A minibinder against a putative actinomycete aldolase

The target is a putative 4-hydroxy-4-methyl-2-oxoglutarate aldolase from Actinomycetota, possibly a single domain: MDRLGVLDSRIQAVWPGARVAGPALTIWTRAGDNLLIHQALTVVRPGDVIVVNGEGDESRALIGELIGGRAKARGCAGFVIDGAIRDAEGLGELGMPVFARAVTPAGPYKNGPGRMHETIAVGGVAVAPGDILIGDADGVVMVPQARAAEIADAAEAVLRKEDGMRAEIERGA

The starting binder has 64 residues: SKLFNKVLKELEVRAEIAKGLPKPAFIVVLMYVVGKYMKKLEKDPEAKKQVFQAVKDIVNKYHN

Predicted starting complex, target first:
Amino acid sequence: MDRLGVLDSRIQAVWPGARVAGPALTIWTRAGDNLLIHQALTVVRPGDVIVVNGEGDESRALIGELIGGRAKARGCAGFVIDGAIRDAEGLGELGMPVFARAVTPAGPYKNGPGRMHETIAVGGVAVAPGDILIGDADGVVMVPQARAAEIADAAEAVLRKEDGMRAEIERGA
Amino acid sequence: SKLFNKVLKELEVRAEIAKGLPKPAFIVVLMYVVGKYMKKLEKDPEAKKQVFQAVKDIVNKYHN
Repeated sequence: MDRLGVLDSRIQAVWPGARVAGPALTIWTRAGDNLLIHQALTVVRPGDVIVVNGEGDESRALIGELIGGRAKARGCAGFVIDGAIRDAEGLGELGMPVFARAVTPAGPYKNGPGRMHETIAVGGVAVAPGDILIGDADGVVMVPQARAAEIADAAEAVLRKEDGMRAEIERGA
Repeated sequence: SKLFNKVLKELEVRAEIAKGLPKPAFIVVLMYVVGKYMKKLEKDPEAKKQVFQAVKDIVNKYHN
């Protein structure tokens, strides 16, 4: 499936075993700032993946254990951050999946500017609100929401082909 | 088979994580898992057959 968007390989799970799948709630924030992430916590819905263009800044953590805990309380499925985070062990203890470019102890500014609910670039991939993020030990891929039905139809056609092959083998045996 | 069991375990974990997604997106998540193992599955037709059957069974379980 050549239509999957693979995010930059530096965006990886911050704790072992983190896995995520869900629709994007998109945020852009200036480097090292988390004002809009705090705002997103007031509107995040269960199952959402908070996806952040933090301008690739690795010098200041945009989230840590406190934001992770608040997101978990709201049913957030996880974070995908083109930027840095902190408290990787604490996030793992919470069971909050986080995929990020870097881990650093330094804290963020909280001044803005930023935007929410717009198409953003994350790991070199354009992610629109509602696009599906899938993350695991190998990194993160994005499936466009508009393409999900087409990809599912193609997969079902392959599954029907395998059905025909199995039935043919059973008759010919 | 060791290959089928490995893929099945991953499919089951992913299905539970993705169970709230609409059926098309749910299927895409499962096929992402299958895709990771496709080169090995092409070399093991019995495991491949079992994996595709498992995908169908899982889809029916969660999106019946």

The site combines nonpolar strand residues, including Ile132, Ile134 and Val143, with a helical face running from Ala148 to Arg166. The binder's first helix meets target Arg19 and Asp136, its second spans the strands and the helical face, and its third lies around target Leu159. All structures and binding effects here are computed and would need confirmation by experiment.

With the starting binder as the current lead, the first design changes lysine 56 to arginine. This third-helix lysine touches target Leu159, hydrogen-bonds to its backbone and forms a salt bridge with Asp163. Affinity is expected to stay about the same. Arginine keeps the bridge but leaves Leu159 and approaches the target's positive Arg166, apparently for no net gain.

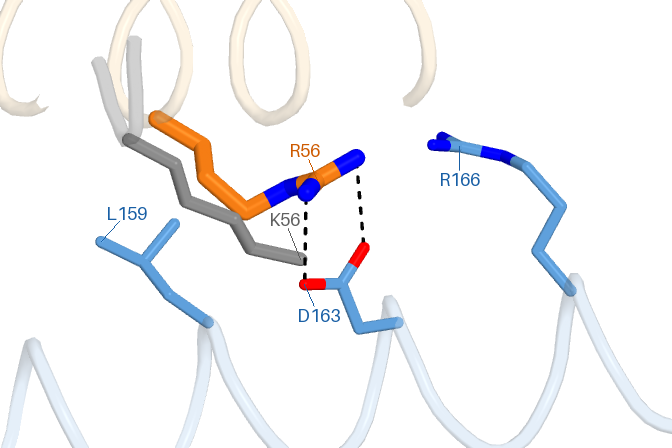
Lysine 56 (gray) to arginine (orange), with target Leu159, Asp163 and Arg166 in blue. These views use one predicted model apiece and draw its polar contacts as dashes; only those that persist from model to model count as bonds in the text.

Leucine 21 to phenylalanine alters a loop residue that rests on target Gly22. The edit is expected to reduce affinity. No reliable bound arrangement emerges, perhaps because a rigid ring fits poorly so near the target backbone.

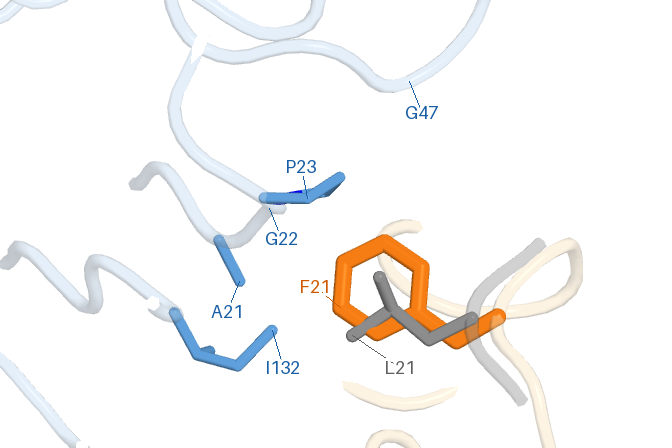
Leucine 21 to phenylalanine, with target Ala21, Gly22 and Pro23.

In the third helix, glutamine 53 to lysine replaces a residue with no lasting target contact. Predicted affinity hardly moves. Lysine finds no steady partner either, so its charge probably goes unused.

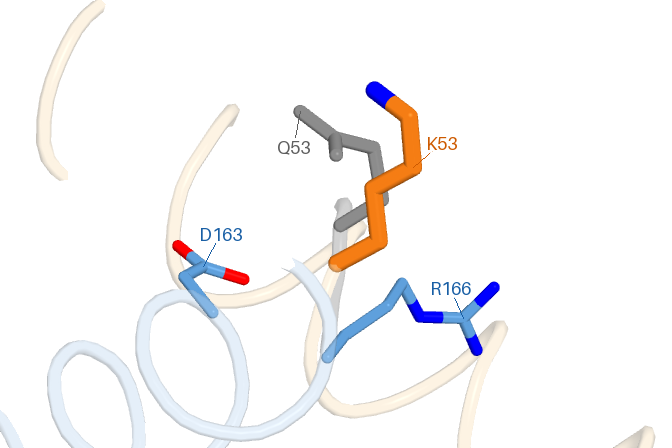
Glutamine 53 to lysine, with target Asp163 and Arg166.

Valine 13 to alanine shortens a first-helix side chain lying against target Arg19. Little change in affinity is expected. Alanine only grazes the arginine, suggesting that the valine contact contributes little.

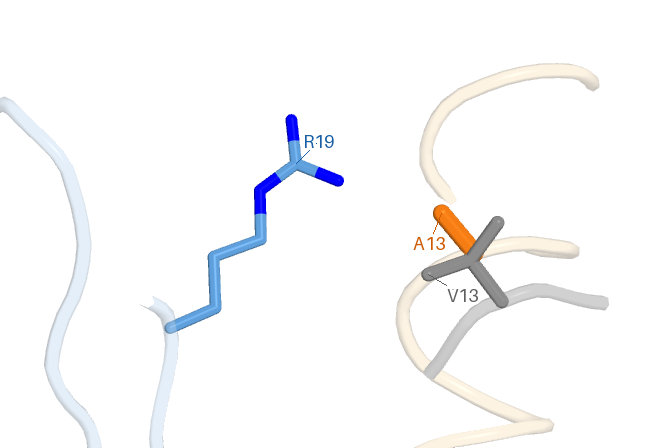
Valine 13 to alanine, with target Arg19.

Early in the second helix, proline 24 to isoleucine replaces a ring seated on target Ala148 and Ala149. Reduced affinity is expected. The binder cannot be placed with confidence, which leaves the structural cause uncertain.

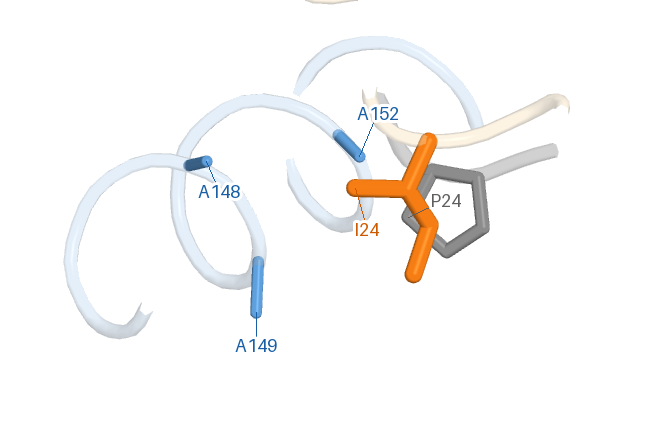
Proline 24 to isoleucine, with target Ala148, Ala149 and Ala152.

Isoleucine 17 to phenylalanine enlarges another first-helix neighbor of target Arg19. This is expected to reduce affinity. The ring still touches Arg19, so the contacts alone do not explain the loss.

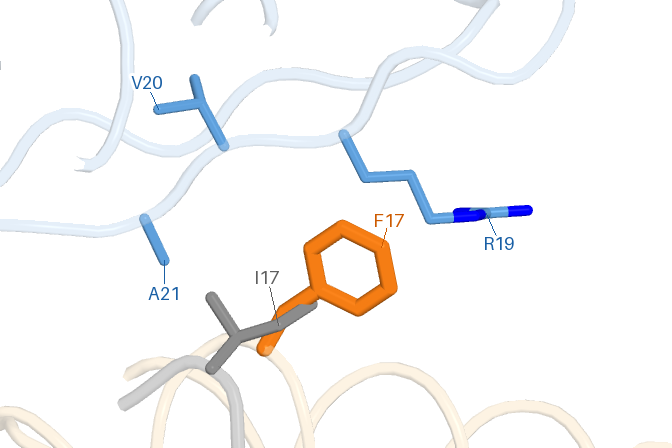
Isoleucine 17 to phenylalanine, with target Arg19, Val20 and Ala21.

One position along, alanine 18 to threonine changes a residue that just brushes target Ala21. Affinity is predicted to hold level. Threonine makes equally light contact. Binder Arg14 trades packing against target Asp136 for hydrogen bonds to the backbone of Val20 and Gly135, and binder Val29 reaches target Ala21, in shifts that may offset one another.

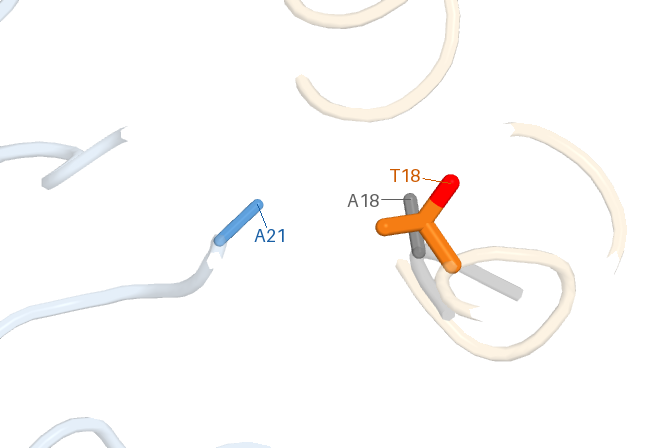
Alanine 18 to threonine, with target Ala21.

Valine 28 to leucine lengthens a second-helix residue nestled among target Val143, Ala148 and Ile151. The design is expected to have reduced affinity. Leucine keeps Val143 and Ile151 but exchanges Ala148 for Ile134. Both side chains are nonpolar, so the preference probably reflects shape.

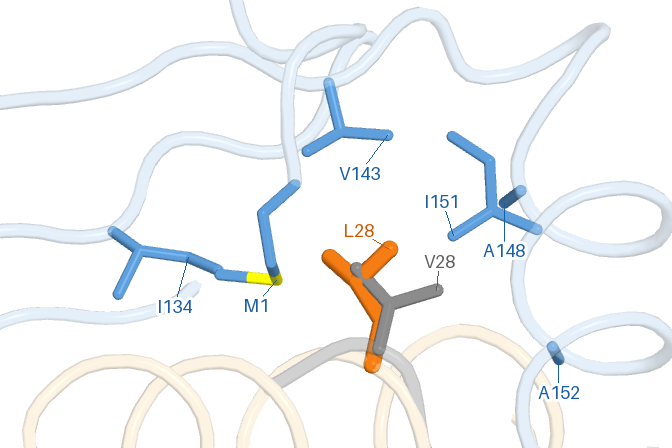
Valine 28 to leucine, with target Ile134, Val143, Ala148 and Ile151.

Alanine 18 to leucine revisits the glancing contact with target Ala21. This edit is expected to reduce affinity, and the complex becomes poorly defined. Since threonine is tolerated, the space may admit a modest side chain but not a longer one.

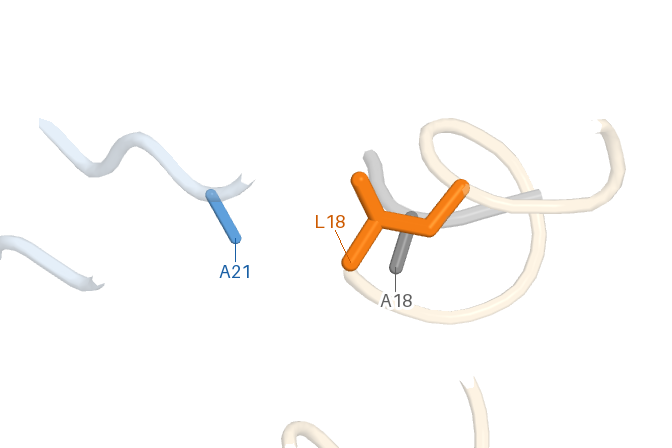
Alanine 18 to leucine, with target Ala21.

Glutamate 10 to phenylalanine removes a first-helix charge that pairs with target Arg19 but also lies near Asp136. Expected affinity is essentially unaltered. The ring has no steady contact, while binder Val29 gains target Ala21. Losing an attraction and a repulsion together may roughly balance.

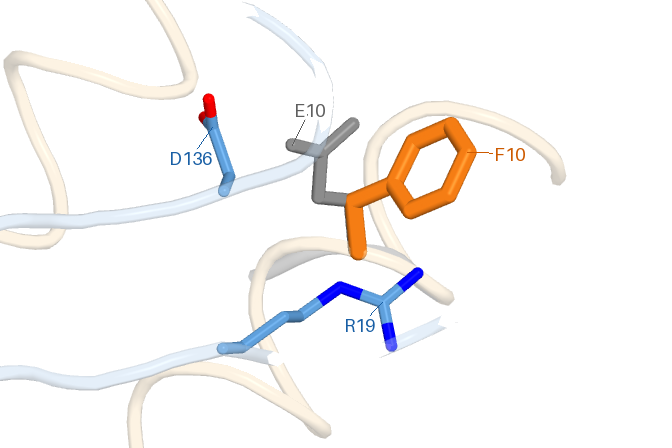
Glutamate 10 to phenylalanine, with target Arg19 and Asp136.

Proline 24 to tyrosine returns to the position over target Ala148 and Ala149. The prediction is for similar affinity. Tyrosine retains Ala148, so bulk alone is unlikely to explain the isoleucine result; branching next to the backbone may be what fits poorly.

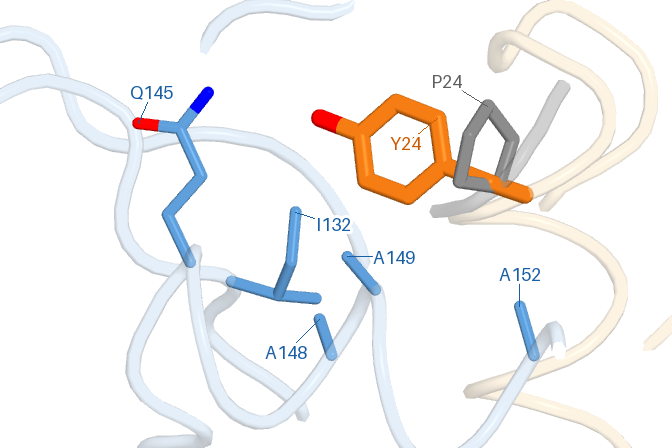
Proline 24 to tyrosine, with target Ala148, Ala149 and their neighbors.

Lysine 48 to arginine alters the third-helix residue that forms a salt bridge with target Glu162. No appreciable effect on affinity is expected. Arginine makes no persistent contact, which suggests that the bridge is dispensable.

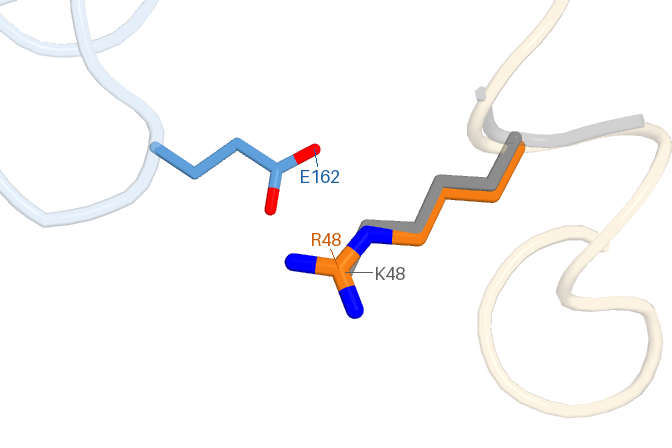
Lysine 48 to arginine, with target Glu162.

The starting binder is still the current lead when valine 59 to isoleucine extends a third-helix residue that has no steady target contact. The edit is expected to enhance affinity greatly, and this design becomes the current lead. Isoleucine just reaches target Leu159, and binder Val29 settles against target Ala21. That Val29 contact also appears in neutral designs, so the contacts hardly account for so large a gain. The added carbon may help seat the helices.

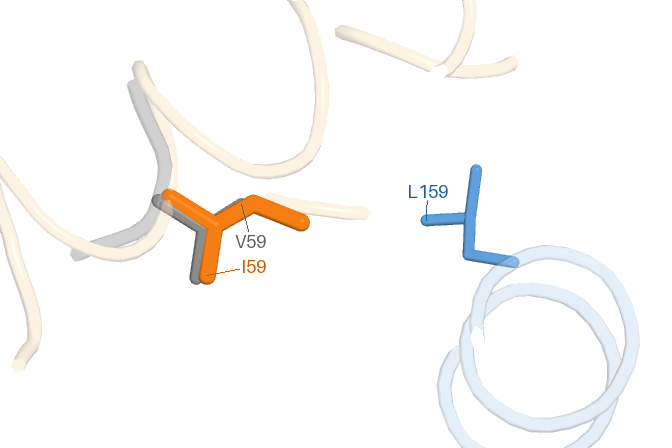
Valine 59 to isoleucine, with target Leu159.

On that background, lysine 23 to arginine changes a second-helix residue in faint contact with target Glu156. Enhanced affinity is expected, and the edit joins Ile59 in the current lead. Arginine forms a salt bridge with Glu156, probably because its longer reach and broad guanidinium group engage the carboxylate more readily.

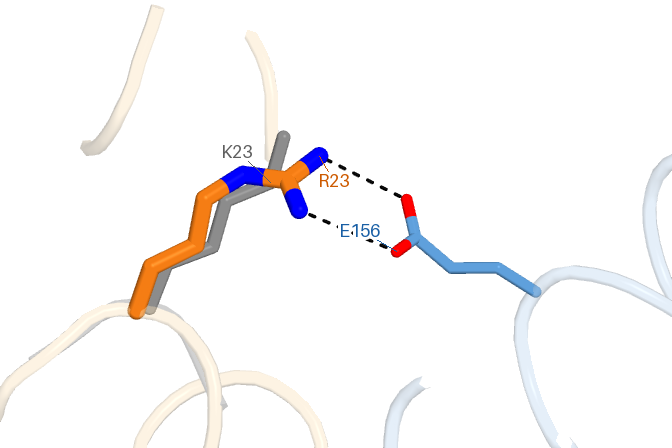
Lysine 23 to arginine, with target Glu156.

Arginine 14 to phenylalanine replaces a first-helix residue that lies against target Arg19 and Asp136, pairing with the aspartate while sharing the arginine's charge. The change is expected to enhance affinity and is carried forward. The ring contacts target Arg19, Ala21, Ile134 and Asp136. Binder Tyr32 leaves target Leu4 and now touches and hydrogen-bonds to Asp136. Broader nonpolar contact and relief of repulsion plausibly outweigh the lost bridge, especially as the aspartate gains another polar partner.

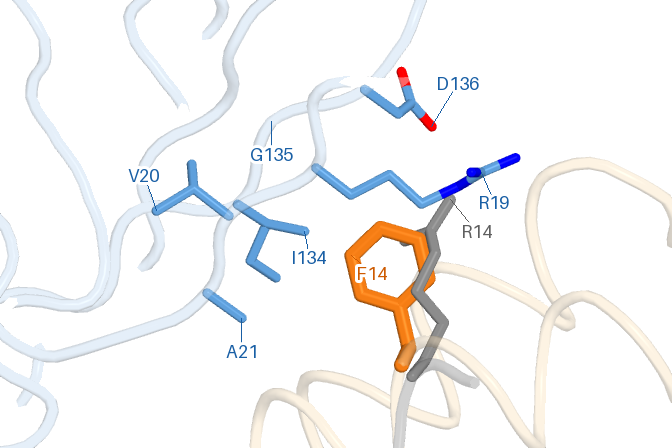
Arginine 14 to phenylalanine, with target Arg19, Ala21, Ile134 and Asp136.

Methionine 31 to valine shortens a second-helix residue resting on target Ala155. Affinity is expected to be comparable to that of the current lead, which keeps its methionine. Valine touches target Met1 and Ile151 instead, apparently an even exchange of nonpolar contacts.

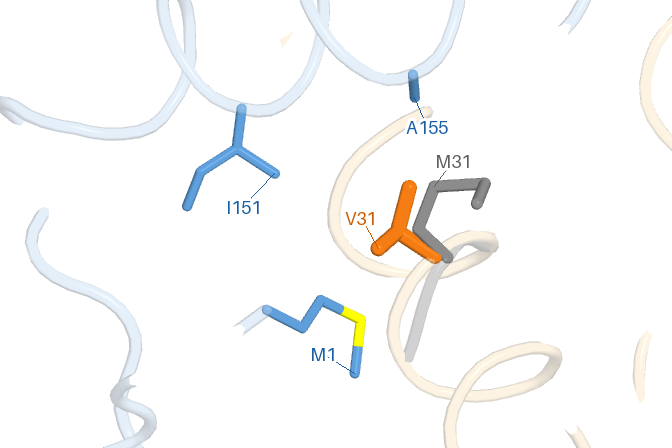
Methionine 31 to valine, with target Met1, Ile151 and Ala155.

The best design combines valine 59 to isoleucine, lysine 23 to arginine and arginine 14 to phenylalanine, and is expected to have greatly enhanced affinity over the start. Its sequence is: SKLFNKVLKELEVFAEIAKGLPRPAFIVVLMYVVGKYMKKLEKDPEAKKQVFQAVKDIINKYHN

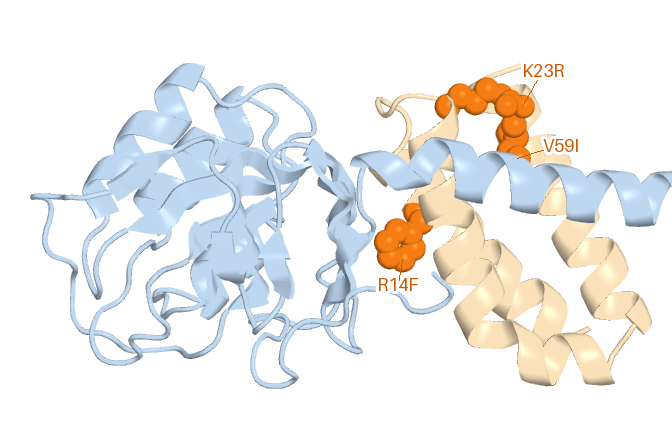
The final complex, with the target pale blue, the binder pale orange and the side chains changed from the start as orange spheres.

The predictions favor a closely fitted nonpolar center. Binder Ala25, Val28, Val29 and Tyr32 cover the target strands, while Pro24, Ile27, Met31 and Phe52 follow its helical face. Of these, only positions 24, 28 and 31 are tested by edits. Around this center, the favored residues are phenylalanine at 14 beside target Arg19 and Ile134, arginine at 23 opposite target Glu156, and isoleucine at 59 near target Leu159. Binder Tyr32 and Lys36 supply polar partners for target Asp136.

The predictions disfavor phenylalanine at binder positions 17 and 21, leucine at 18 and 28, and isoleucine at 24, and are indifferent to the edits tried at 10, 13, 31, 48, 53 and 56. Added nonpolar bulk thus appears useful only where its shape fits, and a salt bridge is best judged together with the charges around it.